Mutating a nanobody against a bacterial DUF1801 protein

The site on this bacterial DUF1801 domain-containing protein posed a mixed chemical problem. Its strands and loops placed aromatic and other greasy side chains close to lysines, an arginine and exposed backbone, so a binder had to suit both nonpolar and polar surface within a small area.

Target sequence: MQRKLDSPEAYRKAVPEHQKELFEKVRAAIFEAVPEIEEINEFGMLGYPGLANLAAQKHHVSLYVLPEILAKHKDRFPGTSCGKSCLRFKKADQADSEKLVKLLKEVRKTRLARE

Starting nanobody: QVQLQESGGGLVQAGGSLRLSCAASGGDFDDYGMGWFRQAPGKEREFVAASNPGGDSTYYADSVRGRFTISRDNAKNTVYLEMNSLKPEDTAVYYCAAMDYVEGAYSNDRFYDFWGQGTQVTVSS

Predicted structure:
């Protein structure tokens, strides 16, 4: 999704129906990993300061995280496309919640240690 | 997985011109936004130029606007940076990068997932 919206709730409502299950599964892992995390709009996507960015793209859902942590976890998500800072999920079963939570907790821990 | 390789860097005198090329392979080039970034010694990497997937929307850092032109040829899976009126302060390693295009994010390098190895441009006075 490539448009600016007024709030995180508006962004979520605009996610295409065929992607909603996948998108909400990844989003749920973010809140499970860091229940107190702030959710904002930034850069035309959802932002979770100090943790991640989440976007519904034309053909996949993208989760942007700290590259050095992503590199440690990328092989745990078979079937996904992974770049330097982004995991790309096409189907909900590619987005294993337990593995996502583990990755996200490590991102949070690493960011806090650097503060 | 898209792979990117820059070429066309070199040494040029101030006021001169240079054209960089970035060849993409291993992915659906037409789906990506493409960008050029640069990093001078001792400085942070900075945005230079970006193109949406269609090539019909282009963006430039203020420091290069009017002098540099980004273009792309989707049939050849190649993006270009034409650099004119070069200045010594343009000296840097230039990187080609690709992103899942989001217009709000085109100037932020953290949303570019695939990167070339860089090509050196040196502008002598």
């Amino acid at each position: 999704m490539q448009r600016k919206l007024d709030s995180p709730e508006a962004y979520r409502k605009a996610v295409p129906e065929h992607q909603k299950e996948l998108f909400e599964k990844v989003r749920a892992a973010i809140f499970e990993a860091v229940p107190e995390i702030e959710e904002i709009n930034e850069f035309g996507m959802l932002g979770y300061p100090g943790l991640a960015n989440l976007a519904a793209q034309k053909h996949h859902v993208s989760l942007y995280v700290l590259p050095e942590i992503l590199a440690k976890h990328k092989d745990r998500f078979p079937g996904t496309s992974c770049g330097k800072s982004c995991l790309r999920f096409k189907k909900a079963d590619q987005a294993d919640s337990e593995k996502l939570v583990k990755l996200l907790k490590e991102v949070r821990k690493t960011r806090l240690a650097r503060e | 997985q898209v792979q990117l390789q820059e070429s066309g860097g070199g040494l040029v005198q101030a006021g001169g011109s240079l054209r960089l090329s970035c060849a993409a392979s291993g992915g659906d080039f037409d789906d990506y936004g493409m960008g050029w970034f640069r990093q001078a010694p001792g400085k942070e990497r900075e945005f230079v130029a970006a193109s949406n997937p269609g090539g019909d929307s282009t963006y430039y850092a203020d420091s290069v606007r009017g002098r540099f032109t980004i273009s792309r040829d989707n049939a050849k899976n190649t993006v270009y940076l034409e650099m004119n009126s070069l200045k010594p302060e343009d000296t840097a390693v230039y990187y080609c990068a690709a992103m899942d295009y989001v217009e709000g994010a085109y100037s932020n390098d953290r949303f570019y997932d695939f990167w070339g190895q860089g090509t050196q441009v040196t502008v002598s006075s």

All structures were modeled rather than measured, and every effect on binding should be read as a prediction. Numbering runs sequentially along each chain and follows no antibody scheme. Each mutant was built on the best design so far and compared with it. Mutated residues belong to the binder and lie in its CDR3 loop unless noted.

The first mutant combined Tyr101 to Asn with Asp113 to Glu. Tyr101 had made a backbone hydrogen bond to the target's Gln2. Asp113 had hydrogen-bonded along the target backbone from Gly83 to Cys86 and formed a salt bridge with Arg88. Predicted binding was much weaker. Asn101 only grazed the target's Gln57, while Glu113 kept just a backbone bond to Lys84 and packing on Cys86. The binder's Tyr32 gained contact with Arg88, but its Val102 left Gly44. The longer acid may have fitted poorly against the target loop.

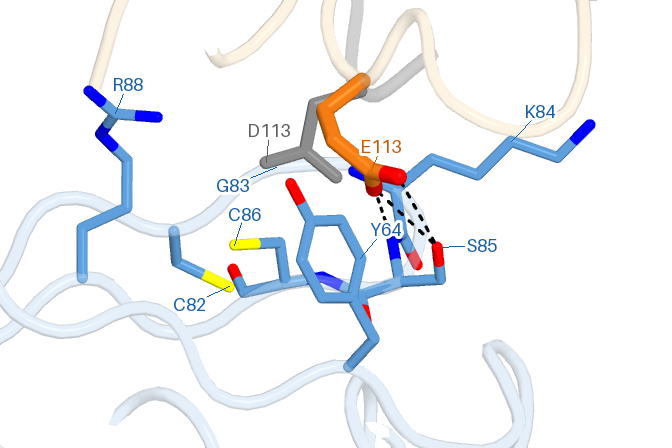
Asp113 to Glu beside target Gly83 to Cys86 and Arg88, with the old side chain gray, the new one orange and target residues blue. In every panel, a dashed line is a polar contact in that particular model; the discussion ignores those that don't recur across predictions.

Next came Arg110 to Ile and Asp113 to Tyr. Arg110 had hydrogen-bonded to the target's Asn53 and, through its backbone, to Ser85, near Asp113's network. The pair was expected to hurt badly. No reliable pose emerged, so new contacts could not be read, though a tyrosine ring plausibly crowded the loop that had surrounded the short aspartate.

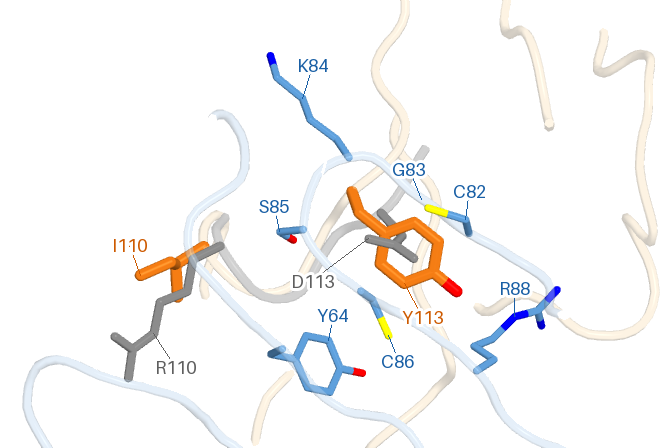
Arg110 to Ile and Asp113 to Tyr near target Tyr64, Ser85, Cys86 and Arg88.

Asp100 to Tyr was paired with Asn108 to Phe. Asp100 had rested on the target's Gln57, hydrogen-bonded to His60 and formed a salt bridge with Arg88, whereas Asn108 had merely brushed Phe43. These mutations were predicted to diminish binding sharply. The nanobody shifted, bringing Tyr100 to the target's Arg114 and Phe108 to its Ile40, and the binder's Arg110 lost its bond to Asn53. Removing the acid may have released an anchor for the original pose.

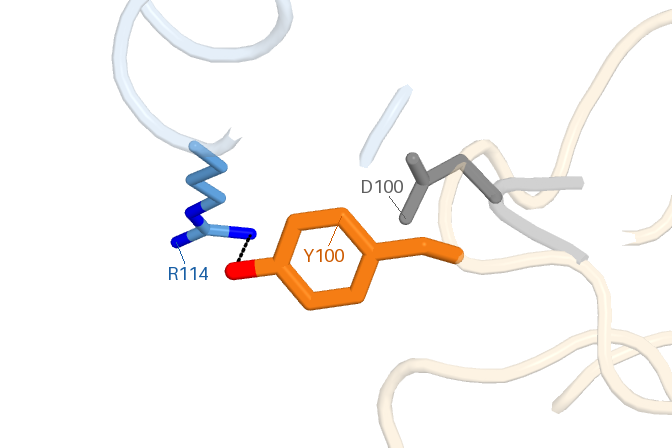
Asp100 to Tyr near target Arg114, with the old binder laid onto the new pose.

Another mutant carried Asp100 to Glu, at that same contact with His60 and Arg88, and Phe114 to Leu, replacing a ring that lay against the target's Gly83 and Arg88. Predicted binding fell steeply. Glu100 preserved the hydrogen bond and salt bridge, and the binder's Asp31 gained a salt bridge to Lys58, but Leu114 found no lasting contact. Loss of a flat ring against arginine was the visible suspect, although the longer acid could also have contributed.

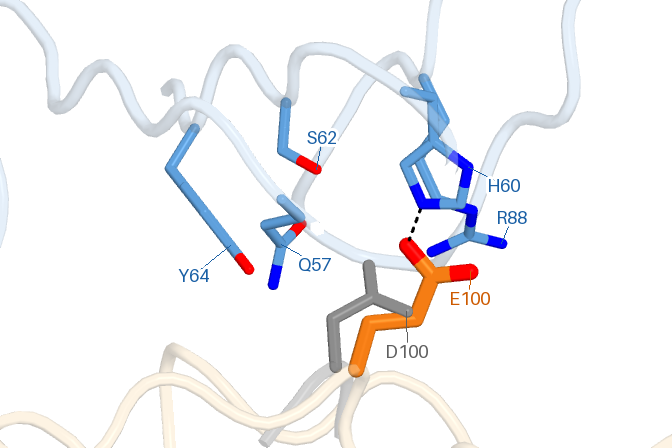
Asp100 to Glu among target Gln57, His60 and Arg88.

Asn108 to Val and Arg110 to Phe then replaced the light touch on the target's Phe43 and the arginine that bonded to Asn53 and Ser85. Predicted binding was stronger, and this became the best design so far. Val108 packed against Phe43. Phe110 settled on Tyr64, Val65 and Ser85 while retaining the backbone bond to Ser85. Nonpolar side chains probably suited this aromatic patch better, and removing a positive charge near a basic target loop may have helped, but the two mutations could not be credited separately.

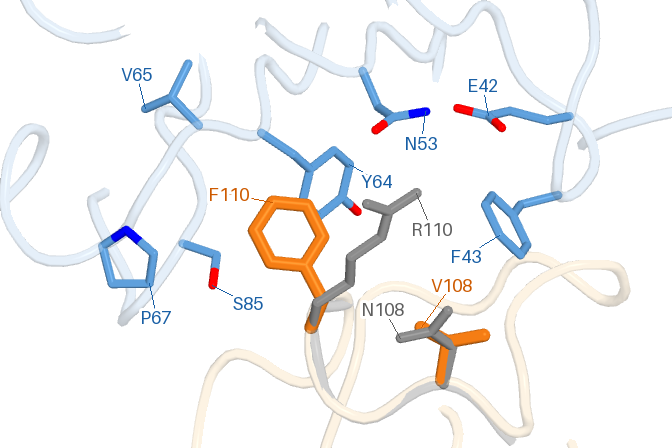
Asn108 to Val and Arg110 to Phe near target Phe43, Tyr64, Val65 and Ser85.

On that background, Gly104 to Leu was tried with Phe111 to Gln. Gly104 had skimmed the target's Phe43 and Gly44, and Phe111 had nestled among Phe43, Met45, Asn53 and Tyr64. The mutant was expected to bind far more weakly. Its placement was uncertain, but a polar amide seemed a poor substitute for a ring in such greasy surroundings.

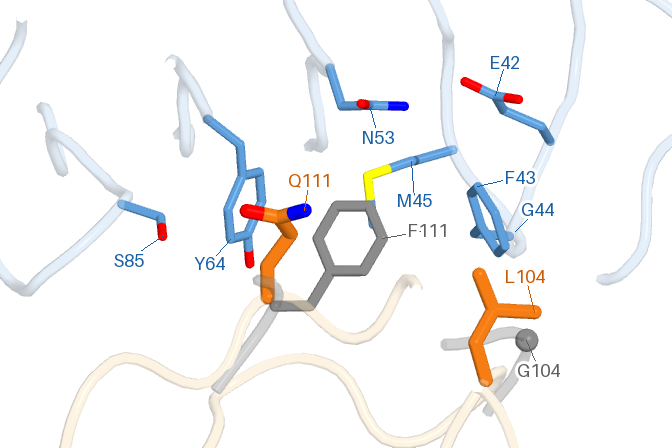
Gly104 to Leu and Phe111 to Gln laid onto the earlier pose, near target Phe43, Gly44, Met45 and Tyr64.

Tyr101 to Trp and Asp113 to Ala followed. Tyr101 by then only grazed the target's Gln57, while Asp113 still bonded to the backbone of Lys84 to Cys86 and paired with Arg88. Together they were predicted to boost binding, and both joined Val108 and Phe110 in the best design so far. Trp101 remained marginal, and Ala113 kept only the backbone bond to Lys84. Elsewhere, the binder's Tyr32 gained a hydrogen bond to Arg88 and its Asp100 packed on His60. The contacts did not fully explain the gain. Given the earlier glutamate and tyrosine mutants, small size at 113 may have mattered more than charge, perhaps sparing the cost of stripping water from an acid.

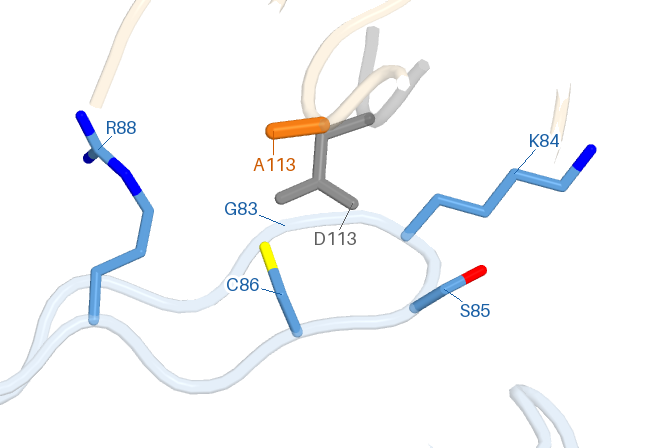
Asp113 to Ala beside target Gly83 to Cys86 and Arg88.

Met34 to Arg, in CDR1, was combined with Gly104 to Ser. Met34 had no steady hold on the target, and Gly104 lay lightly against its Phe43. Predicted binding dropped greatly, with no dependable pose. Position 34 usually points into a nanobody's core, where a charge could disturb the fold, and even serine might have restricted a turn that needed glycine.

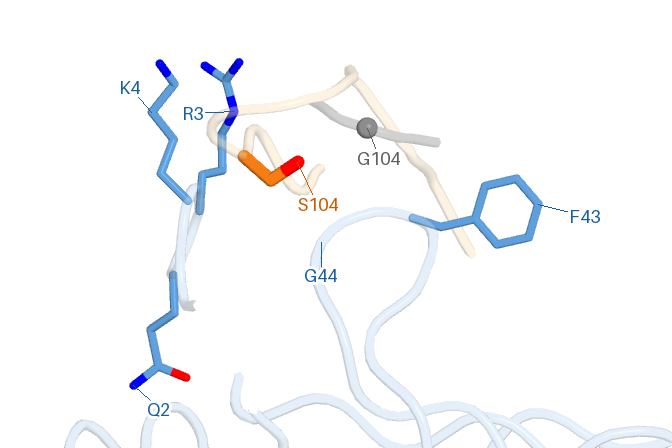
Gly104 to Ser laid onto the earlier pose, near target Arg3, Phe43 and Gly44.

Tyr32 to Val, also in CDR1, came with Gly104 to Trp. Tyr32 had both packed on and hydrogen-bonded to the target's Arg88, and Gly104 had sat at the edge of Phe43. This was expected to hurt considerably, and the complex could not be modeled with confidence. Valine offered neither ring nor hydroxyl to the arginine, while tryptophan may have distorted the loop.

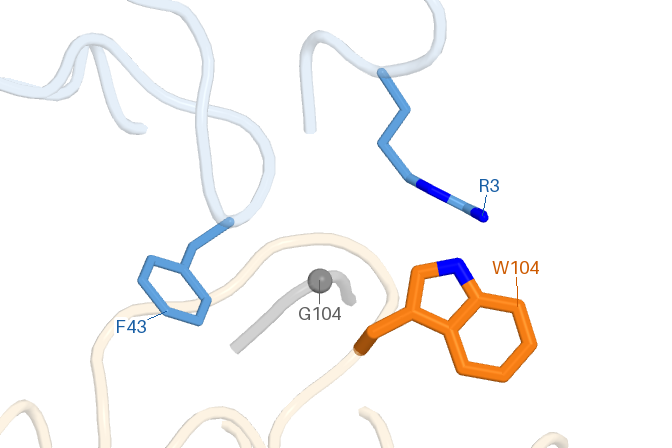
Gly104 to Trp laid onto the earlier pose, near target Arg3 and Phe43.

Asp100 to Tyr returned alongside Gly104 to Ile, altering the acid that met the target's Gln57, His60 and Arg88 and the glycine beside Phe43. Much weaker binding was predicted, without a trustworthy pose. The lost salt bridge or a branched side chain in the turn could each have been responsible.

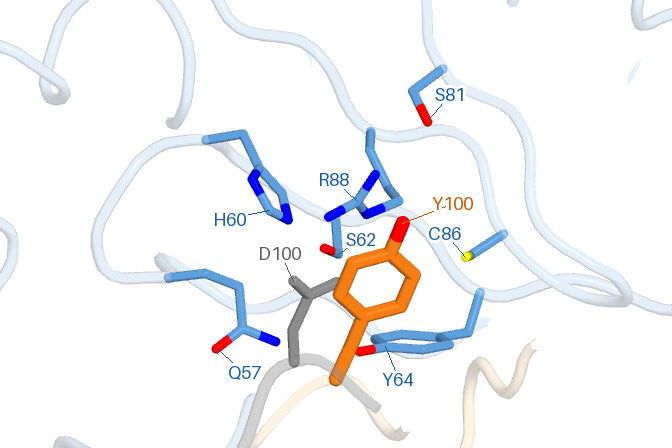
Asp100 to Tyr laid onto the earlier pose, among target Gln57, His60 and Arg88.

Asp31 to Glu, in CDR1, was joined by Asp100 to Asn. Asp31 had formed a salt bridge with the target's Lys58 and a hydrogen bond with His59, next to Asp100's contacts with His60 and Arg88. The pair was predicted to diminish binding severely, and no clear arrangement emerged. Asparagine kept the shape but lacked the charge for Arg88, and Glu31 may have overreached its partners.

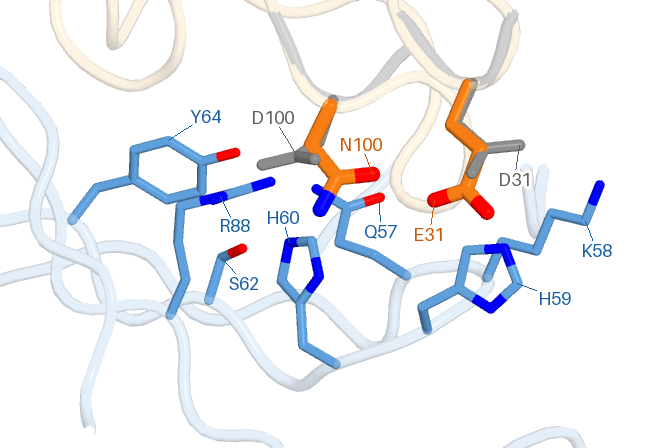
Asp31 to Glu and Asp100 to Asn laid onto the earlier pose, near target Lys58, His59, His60 and Arg88.

Trp101 to Ser and Phe111 to Asp changed a faint contact with the target's Gln57 and the ring seated among Phe43, Met45, Asn53 and Tyr64. Predicted binding was far weaker. The pose was unresolved, but burying a carboxylate in that largely nonpolar patch would probably have been costly.

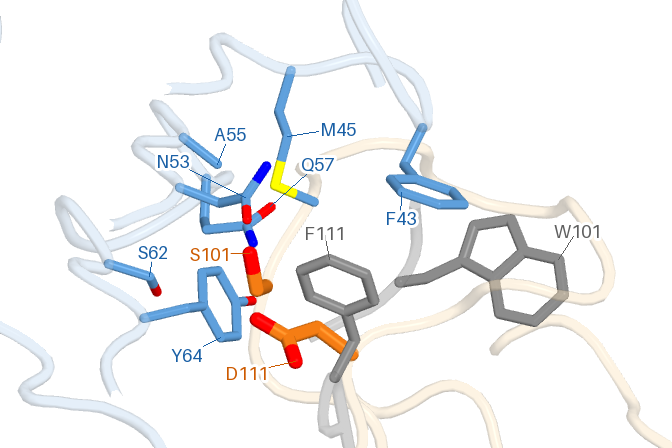
Trp101 to Ser and Phe111 to Asp laid onto the earlier pose, near target Phe43, Met45, Gln57 and Tyr64.

Phe111 to Asp, at that same patch, was also tried with Tyr112 to Trp, where tyrosine had scarcely reached the target's Lys84. A large loss of binding was predicted, again with no firm pose. The shared loss of Phe111 offered the simplest explanation, though it was never tested alone.

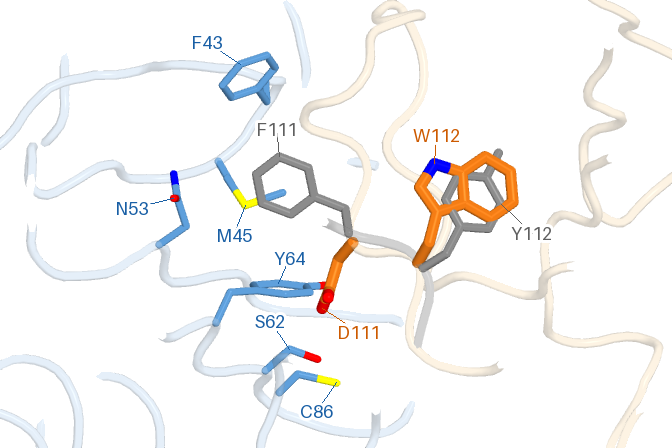
Phe111 to Asp and Tyr112 to Trp laid onto the earlier pose, near target Phe43, Met45, Tyr64 and Cys86.

Val102 to Trp and Gly104 to Tyr replaced a valine packed on the target's Gly44 and Met45 and the glycine that brushed Phe43. These mutations were expected to hurt greatly. No convincing complex formed in the model, perhaps because two large rings overfilled the space along that target loop.

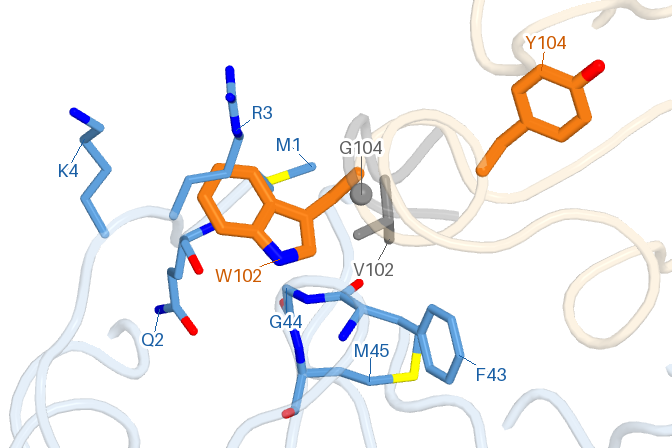
Val102 to Trp and Gly104 to Tyr laid onto the earlier pose, near target Phe43, Gly44 and Met45.

Glu103 to Met accompanied Phe114 to Trp. Glu103 had made no consistent contact, whereas Phe114 had covered the target's Gly83 and Arg88. Predicted binding weakened markedly, and the pose was indeterminate. Together with the leucine mutant, this suggested that position 114 needed both a ring and a modest size, although an indirect role for Glu103 remained possible.

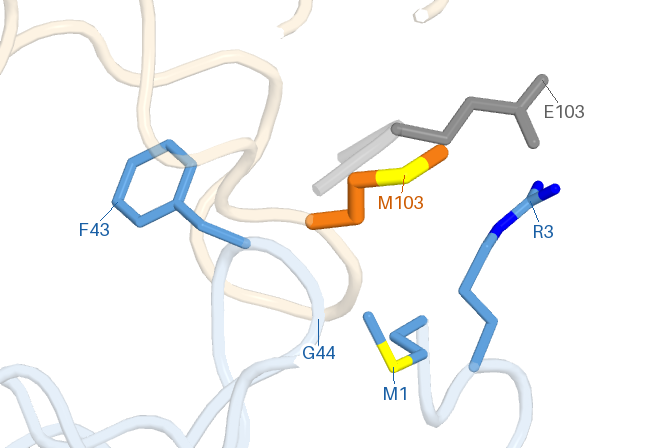
Glu103 to Met laid onto the earlier pose, near target Met1, Arg3, Phe43 and Gly44.

Asp31 to Glu and Asp100 to Glu lengthened the acids that met the target's Lys58 and His59, and its Gln57, His60 and Arg88, respectively. The pair was predicted to diminish binding heavily and gave no secure pose. Both charges were preserved, so reach and geometry seemed to matter as well.

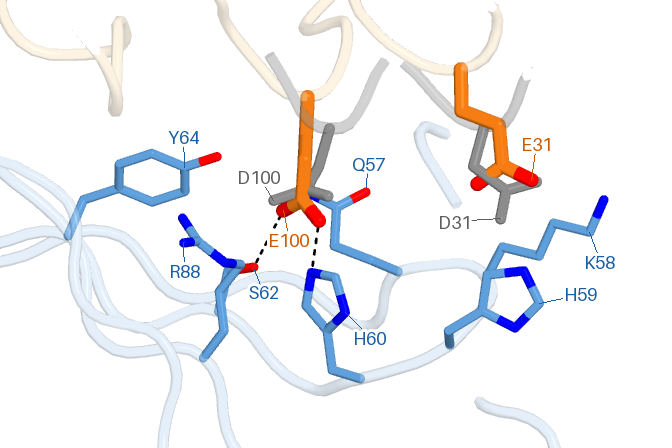
Asp31 to Glu and Asp100 to Glu near target Lys58, His59, His60 and Arg88.

The best design overall carried Tyr101 to Trp, Asn108 to Val, Arg110 to Phe and Asp113 to Ala. Its predicted binding was much stronger than that of the start, and its interface was modeled with confidence.

Final nanobody: QVQLQESGGGLVQAGGSLRLSCAASGGDFDDYGMGWFRQAPGKEREFVAASNPGGDSTYYADSVRGRFTISRDNAKNTVYLEMNSLKPEDTAVYYCAAMDWVEGAYSVDFFYAFWGQGTQVTVSS

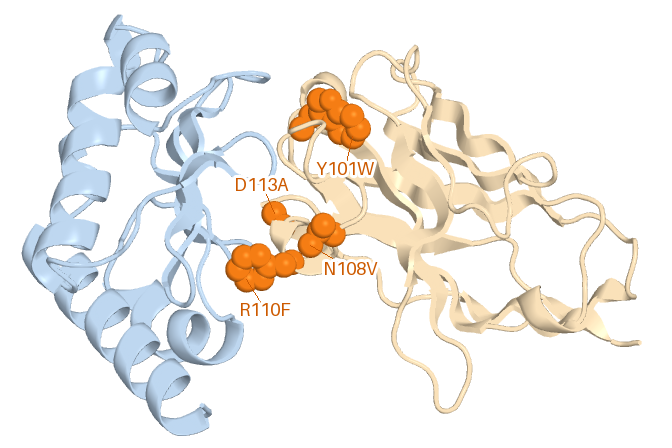
The whole final complex, with the target pale blue, the binder pale orange and side chains that differ from the start as orange spheres.

Because mutations always came in pairs, the preference at each position remained an inference. The predictions favored nonpolar binder residues over the target's patch around Phe43, Met45 and Tyr64: valines at 102 and 108 and phenylalanines at 110 and 111. On the polar side they favored short acids, Asp31 for the target's Lys58 and His59 and Asp100 for its His60 and Arg88, with the binder's Tyr32 and Phe114 rings also against Arg88. Position 113 fared best with a small side chain and its backbone bond to the target's Lys84, while Trp101 had no clear contact role. The predictions argued against lengthening or neutralizing the acids at 31 and 100, making 111 polar, adding bulk at 102 or 113, replacing Phe114, or giving Gly104 a side chain.